Design review of a nanobody against Candida MAM33

The nanobody covers a largely acidic surface of the mitochondrial protein MAM33 from Candida, where strands bearing exposed hydrophobic side chains lie beside a loop and a short helical stretch. All structures and binding effects here are computed estimates that await experimental confirmation.

Target sequence: MLKSLPTTLRSVSVKRIASQSSRLRSSIALKSTCPRVVVPVLARSFHQTAIAFNQTPESALNEVVKAESKISEAIPNELDQVYQDFLTTSGFEVVSTPGTASVELVKKDAETGNILHVYFDIDEVTDIPTEDLAALESGDLEEEANQLDQLLCNVKILVENPSNNTGLFLNLFLQNTESSFMIDFVNVQDDVKSFIRAIKEENEFIDKFKYQGPKFAELDESLQTEFENYLVAKGIDNELADFIVAFSDFKEESEYRTWLNAVSKFLN

Starting nanobody: EVQLVESGGGLVQPGRSLTLSCAASGFTSKIVFMGWYRQAPGKQRELVAAILVYQPKYADSVKGRFTISRDNAKNSIYLQMNSLRPEDTALYYCAALGLGGSSDYWGQGTQVTVSS

Backbone model:
Amino acid sequence: MLKSLPTTLRSVSVKRIASQSSRLRSSIALKSTCPRVVVPVLARSFHQTAIAFNQTPESALNEVVKAESKISEAIPNELDQVYQDFLTTSGFEVVSTPGTASVELVKKDAETGNILHVYFDIDEVTDIPTEDLAALESGDLEEEANQLDQLLCNVKILVENPSNNTGLFLNLFLQNTESSFMIDFVNVQDDVKSFIRAIKEENEFIDKFKYQGPKFAELDESLQTEFENYLVAKGIDNELADFIVAFSDFKEESEYRTWLNAVSKFLN
Amino acid sequence: EVQLVESGGGLVQPGRSLTLSCAASGFTSKIVFMGWYRQAPGKQRELVAAILVYQPKYADSVKGRFTISRDNAKNSIYLQMNSLRPEDTALYYCAALGLGGSSDYWGQGTQVTVSS
Repeated sequence: MLKSLPTTLRSVSVKRIASQSSRLRSSIALKSTCPRVVVPVLARSFHQTAIAFNQTPESALNEVVKAESKISEAIPNELDQVYQDFLTTSGFEVVSTPGTASVELVKKDAETGNILHVYFDIDEVTDIPTEDLAALESGDLEEEANQLDQLLCNVKILVENPSNNTGLFLNLFLQNTESSFMIDFVNVQDDVKSFIRAIKEENEFIDKFKYQGPKFAELDESLQTEFENYLVAKGIDNELADFIVAFSDFKEESEYRTWLNAVSKFLN
Repeated sequence: EVQLVESGGGLVQPGRSLTLSCAASGFTSKIVFMGWYRQAPGKQRELVAAILVYQPKYADSVKGRFTISRDNAKNSIYLQMNSLRPEDTALYYCAALGLGGSSDYWGQGTQVTVSS
């Protein structure tokens, strides 16, 4: 079993893509005084390094930021055609604001008149300890060569019924290596317009004072199966899972470039 | 601010049982991964049991003997270790990862020693 390049990119969190670029830069630019530093990821104490007597700190920092920006922009940040085709075929419309981490996909279900909302957030992508989990399942050195970087994405579904102002809310987790979803919990919204307003204005999906529903994994098996079938029938399937991972990667790179530009602008 | 505190280690005879506990505090997001690692002297740290979201997972060396569980109300995880063997002697660490995170938080470790 071999990692493919698209799967490897999908298993690396969008934060990891920016970190990978920064890591390569850091190894070249670092003048470290810590010769046996065991830094597990990107965490690093900082120390005094070389002092640049003929540059301001602002100018020196801005030169590095601009260099990073040029390197970032040299690599195209494009959503592959298969994912653009997915939007056309599925009928999902993307709602995303530059400068924010939140993404919404919306489509109308012509058969019911319901509106399907899919919410995900690039800051809620979790990088799971891939090598350690693979070792649990196999315990074999070969598993290290074949494993994929694992990401866990929180994906929230709202099925809005506008005719009676109700909604079905489902909290999901998506594992990129499975291209599939797990249902965490399901509840019903008695006033879906107010719920949508809370999401839009306050990014609030959970009223912690209300019962969130039973633990989904403890429900009768046939009930679990039919909720899963219901979601698949509404388009919550492996193609959507792949799109969410790809779009999250695309958006993270876009926000990284915006962030670099904002830092450079502040320093000028 | 995030803290993981292990307890329950000790010296036991082979074939006996121990329960390890890990209390988590200071997390601002949902904990989506919790695991017990162990490190024997001169060996690499290894994951022996974990809960990913709600699914328990175990290393082959401990399946059927160890049970991981979670108490969400106390924000704690437990490792029930039965039929302990000298090979289970190690420093046991609790690790946890919150939603959106990229690096585990770690406890200080609790020593388990299995010898006659």

Numbering runs sequentially along each chain, without an antibody scheme. At the start, the binder's CDR1 and CDR2 cover the target strands around L152 and F173, CDR3 follows the target loop at T126 and D127, and the framework meets target D132 and L136. Each trial substitutes binder residues in the template, meaning the best design so far.

The first trial is K30R/Y54D. K30 rests on target F173 and forms a salt bridge with D184, while Y54 touches target A217. Against the starting template, the pair is predicted to make a better binder, and both substitutions are kept. R30 preserves the lysine's contacts, and D54 gains a salt bridge to target K215 despite lying near the acidic D184. Binder L47 also picks up target L133. The new charge pair may help, but neither substitution is isolated.

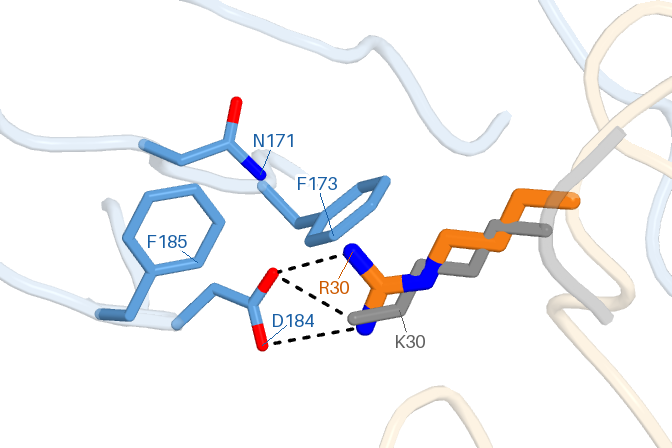
K30R beside target F173 and D184, with the old side chain gray, the new one orange and target residues blue. Each close-up shows one of several predicted models, with close polar atoms joined by dashes; the discussion ignores those that don't recur across predictions.

Next comes F33R/L99N. F33 lies against target P129 and L133, and L99 against target E124 and N154. Should the binder carry both, its predicted affinity falls sharply. The variant cannot be placed reliably on the target. Swapping hydrophobic side chains for polar ones probably removes useful packing, though either change could be responsible.

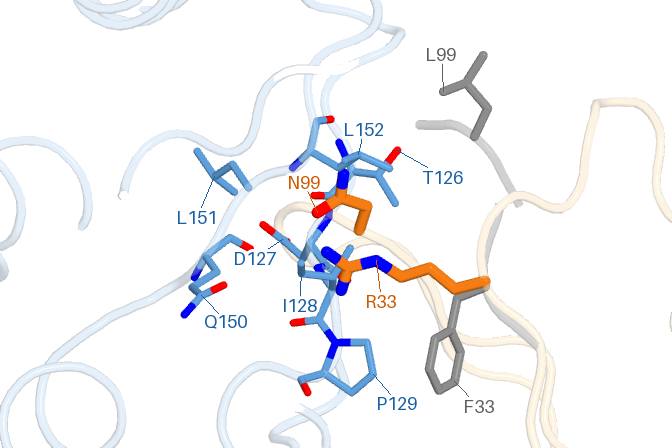
F33R/L99N laid onto the template's pose, near target T126, P129 and L152.

R30E/D104L reverses the charge facing target F173 and D184, and replaces a CDR3 aspartate that grazes target P129. The pair is computed to be roughly affinity-neutral, so the template stays. E30 loses the ring contact and salt bridge and puts a negative charge near D184, while L104 settles against P129. A loss and a gain may be cancelling.

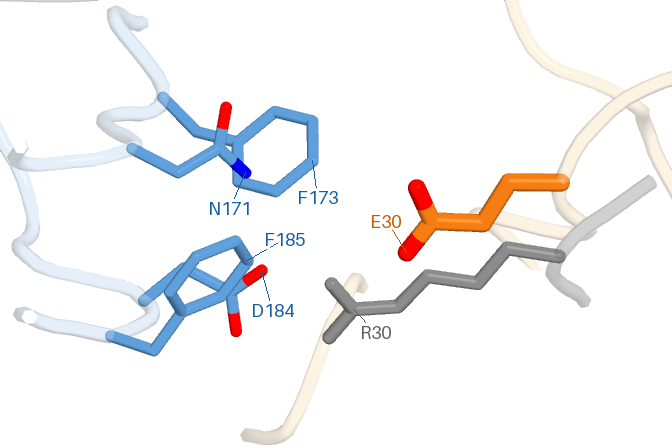
R30E with target N171, F173 and D184.

K57W replaces a CDR2 lysine that forms a salt bridge with target E137. Compared with the template, the prediction is far worse, and no dependable binding geometry emerges. Tryptophan cannot pair with the acid, and its bulk may fit poorly beside the target helix.

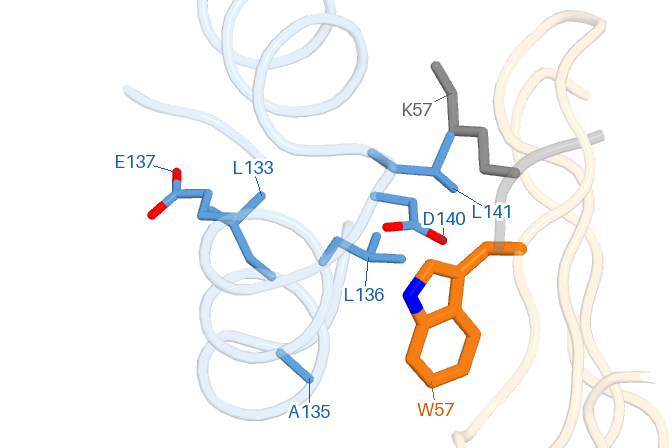
K57W near target L133, L136 and E137.

R30S shortens the side chain that reaches target F173 and D184. Put simply, this binder is expected to stick much less tightly. Its placement is uncertain, but serine is probably too short for either contact. Glutamate also lost both and fared better, so its greater length or the accompanying D104L may have cushioned that trial.

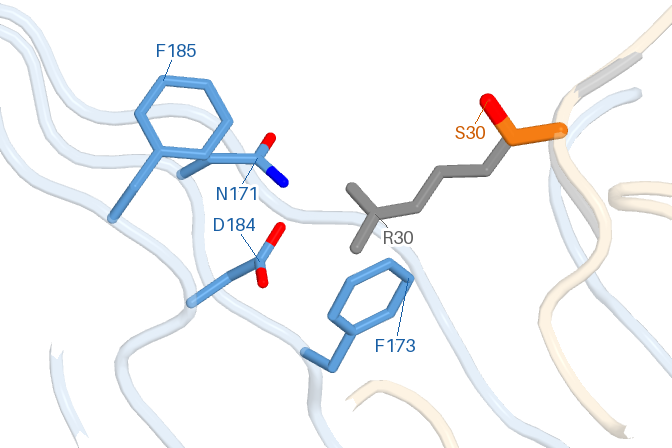
R30S overlaid on the template's pose, with target F173 and D184.

V53Y/S103L enlarges a valine seated on target L152 and F173 and a serine that only brushes target P40. The predicted binding outlook is strongly negative. No trustworthy complex results. Tyrosine may crowd the strand patch, although a cost from S103L cannot be excluded.

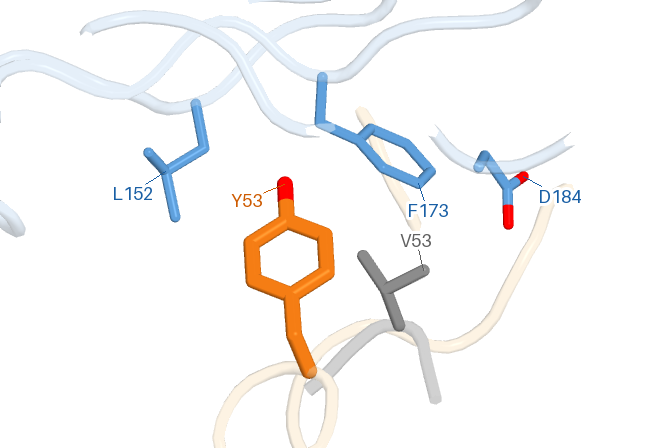
V53Y facing target L152, F173 and D184.

F33Y/S102F adds a hydroxyl to the ring on target P129 and L133, and replaces a serine that skims target D127. The pair is predicted to leave binding about unchanged and is not carried forward. Y33 keeps the same partners, and F102 lies against target L42 and D127, while binder D104 comes near the like-charged target D132. That repulsion may offset the extra packing.

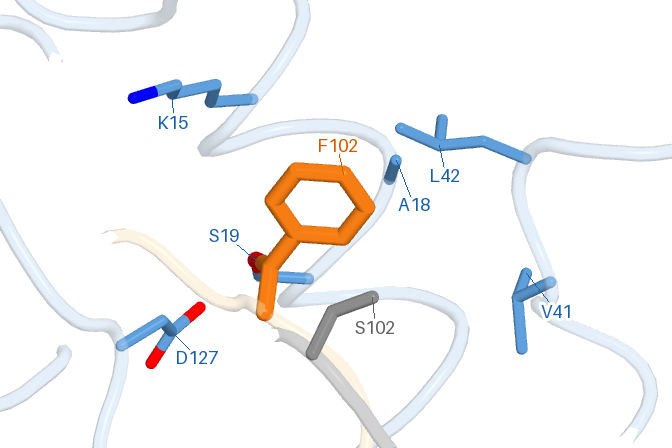
S102F near target V41, L42 and D127.

G100Y puts a large ring on a CDR3 glycine whose backbone hydrogen-bonds to target T126. With this substitution, modelled affinity drops steeply. Y100 keeps the backbone bond, contacts target E124 and N154, and hydrogen-bonds to N154. However, the binder shifts: its R30 leaves target F173, while its L99, D54 and N72 gain target F173, A217 and K215, respectively. The new contacts apparently do not repay the disturbed fit.

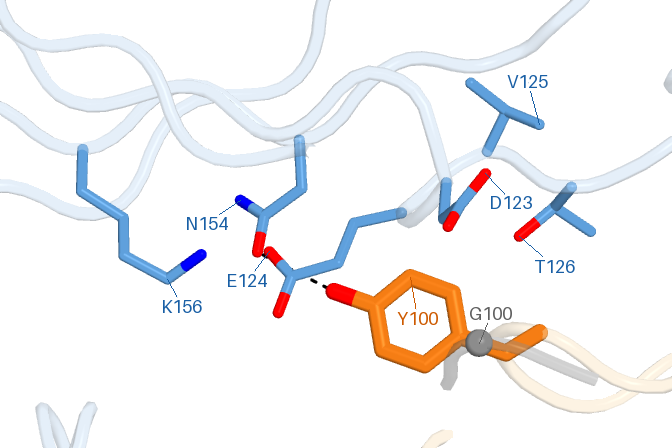
G100Y beside target E124, T126 and N154.

L97Y replaces a CDR3 leucine resting on target T126. It is computed to be strongly affinity-reducing. Y97 meets target P129 instead, and binder K57 adds packing against target E137. Leucine probably suits the space beside T126 better, though these modest changes do not fully explain so large a loss.

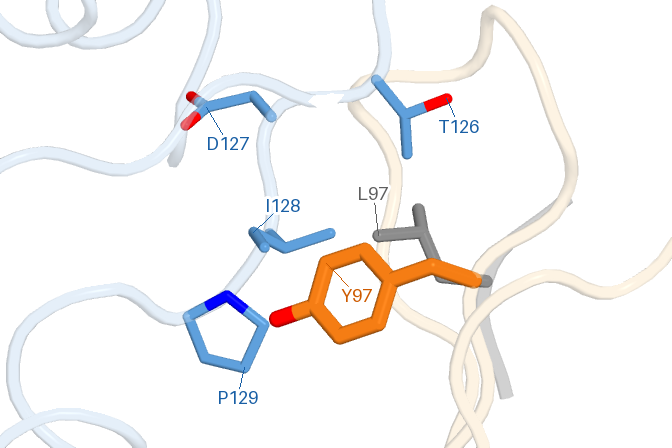
L97Y along the target loop from T126 to P129.

V53L lengthens the valine that touches target L152 and F173. Relative to the template, predicted binding is worse. L53 has the same partners, so contacts alone give no explanation. Together with the tyrosine variant, the result suggests a site sized for a compact side chain.

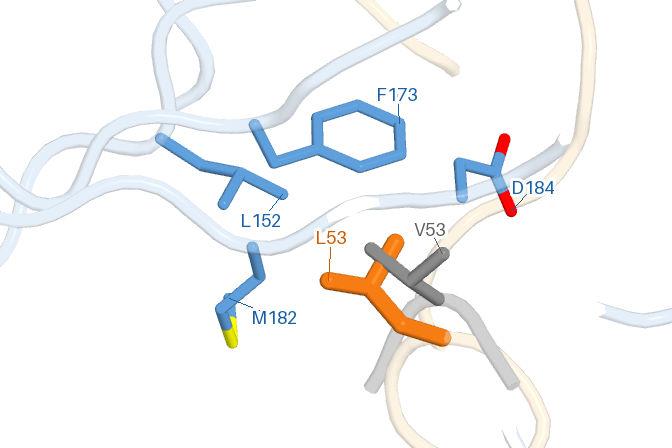
V53L with target L152, F173 and M182.

D104L now appears alone, replacing the aspartate at the edge of target P129. This binder is expected to stick more tightly, and it becomes the template. L104 lies against the proline ring, plausibly gaining hydrophobic contact while removing a negative charge near an acidic surface. This also implies that R30E cost something in the earlier pairing.

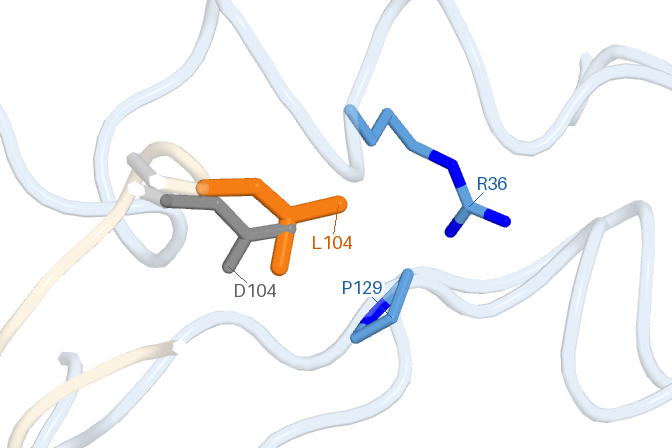
D104L beside target R36 and P129.

Q55Y/G100D changes a glutamine that scarcely reaches target M182 and the glycine bonded to target T126. The computed outlook for binding is markedly negative. Y55 gains contact with M182, but D100 makes no lasting target contact. Binder L99 takes over the T126 bond and moves from target E124 to F173, which binder R30 and V32 both lose. As with G100Y, replacing the glycine may disturb the fit, though Q55Y could contribute.

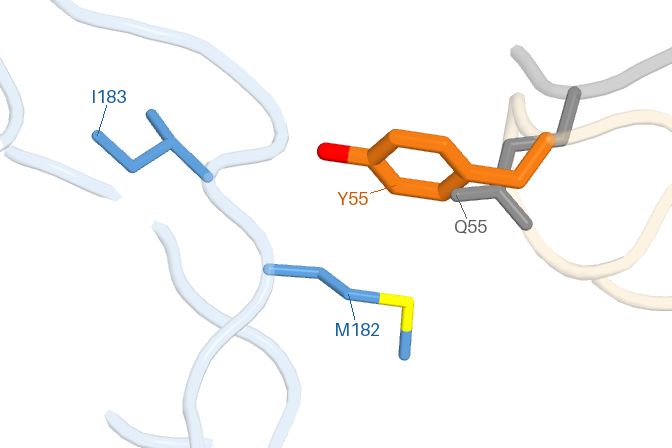
Q55Y next to target M182 and I183.

M34D/A59R alters a methionine with no stable target contact and an alanine that grazes target L136. Against the template, the pair is predicted to give a better binder, and both are carried forward. D34 still makes no steady contact, and R59 only brushes target A135, L136 and G139. Binder K57 loses its salt bridge to target E137, and binder L97 loses a contact with target I128. Arginine may suit the acidic surroundings, but the contacts do not explain the gain. With that bridge apparently dispensable, bulk becomes the likelier problem with K57W.

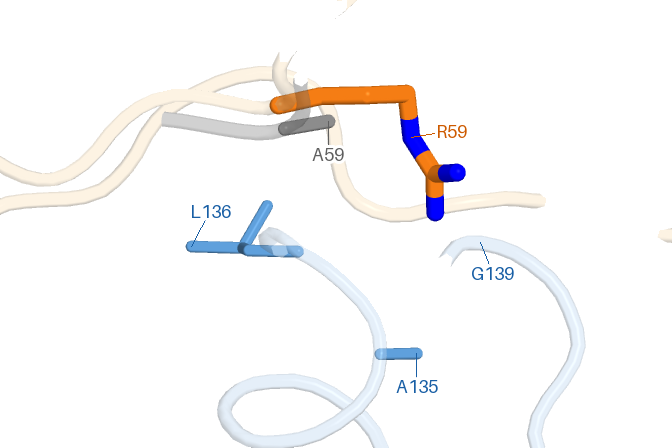
A59R near target A135, L136 and G139.

V32F/L99Q replaces a valine nestled among target T126, L152 and F173, and a leucine touching target E124. Should the binder carry both, its expected affinity falls a long way. No convincing bound arrangement is found. Phenylalanine may overfill the valine's site, or position 99 may need a hydrophobic side chain, as the L99N pairing also hints.

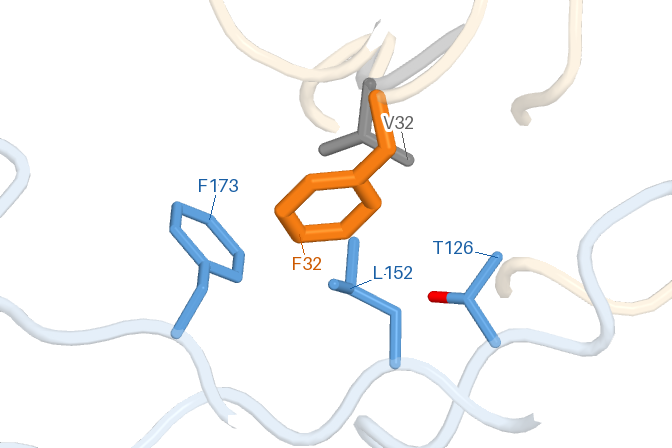
V32F superimposed on the template's pose, with target T126, L152 and F173.

The best design overall carries K30R/M34D/Y54D/A59R/D104L. It is predicted to bind far better than the start, with moderate confidence in the modelled interface.

Final sequence: EVQLVESGGGLVQPGRSLTLSCAASGFTSRIVFDGWYRQAPGKQRELVAAILVDQPKYRDSVKGRFTISRDNAKNSIYLQMNSLRPEDTALYYCAALGLGGSSLYWGQGTQVTVSS

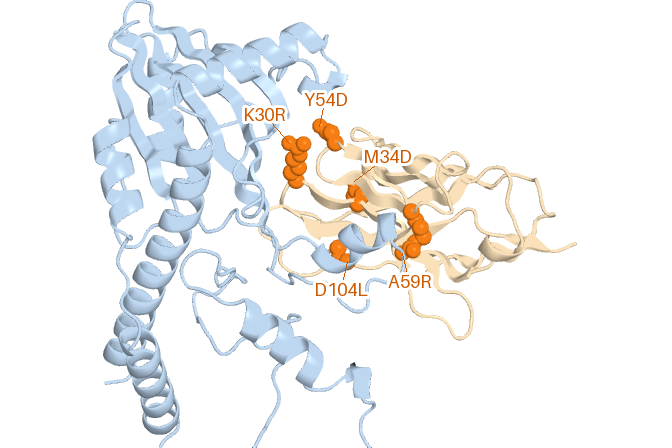
The final complex, with the target pale blue, the binder pale orange and side chains that differ from the start as orange spheres.

For this target, the predictions favor compact hydrophobic side chains at binder positions 32 and 53 over target L152 and F173, flanked by a long positive residue at 30 for target D184 and an acid at 54 for target K215. Along the target loop, they favor leucine at 97, glycine at 100 and the backbone hydrogen bonds of binder G100 and G101. An aromatic ring at 33 and leucine at 104 cover target P129, while binder Y37 and L47, never varied, meet the helix. K30R/Y54D and M34D/A59R are supported only as pairs.

The predictions argue against serine or an acid at binder position 30, larger side chains at 53, 57 or 97, and replacing G100. Paired substitutions also caution against bulk at 32, charge at 33 and polar residues at 99. Extra contacts are unlikely to help if they pull CDR1 away from target F173.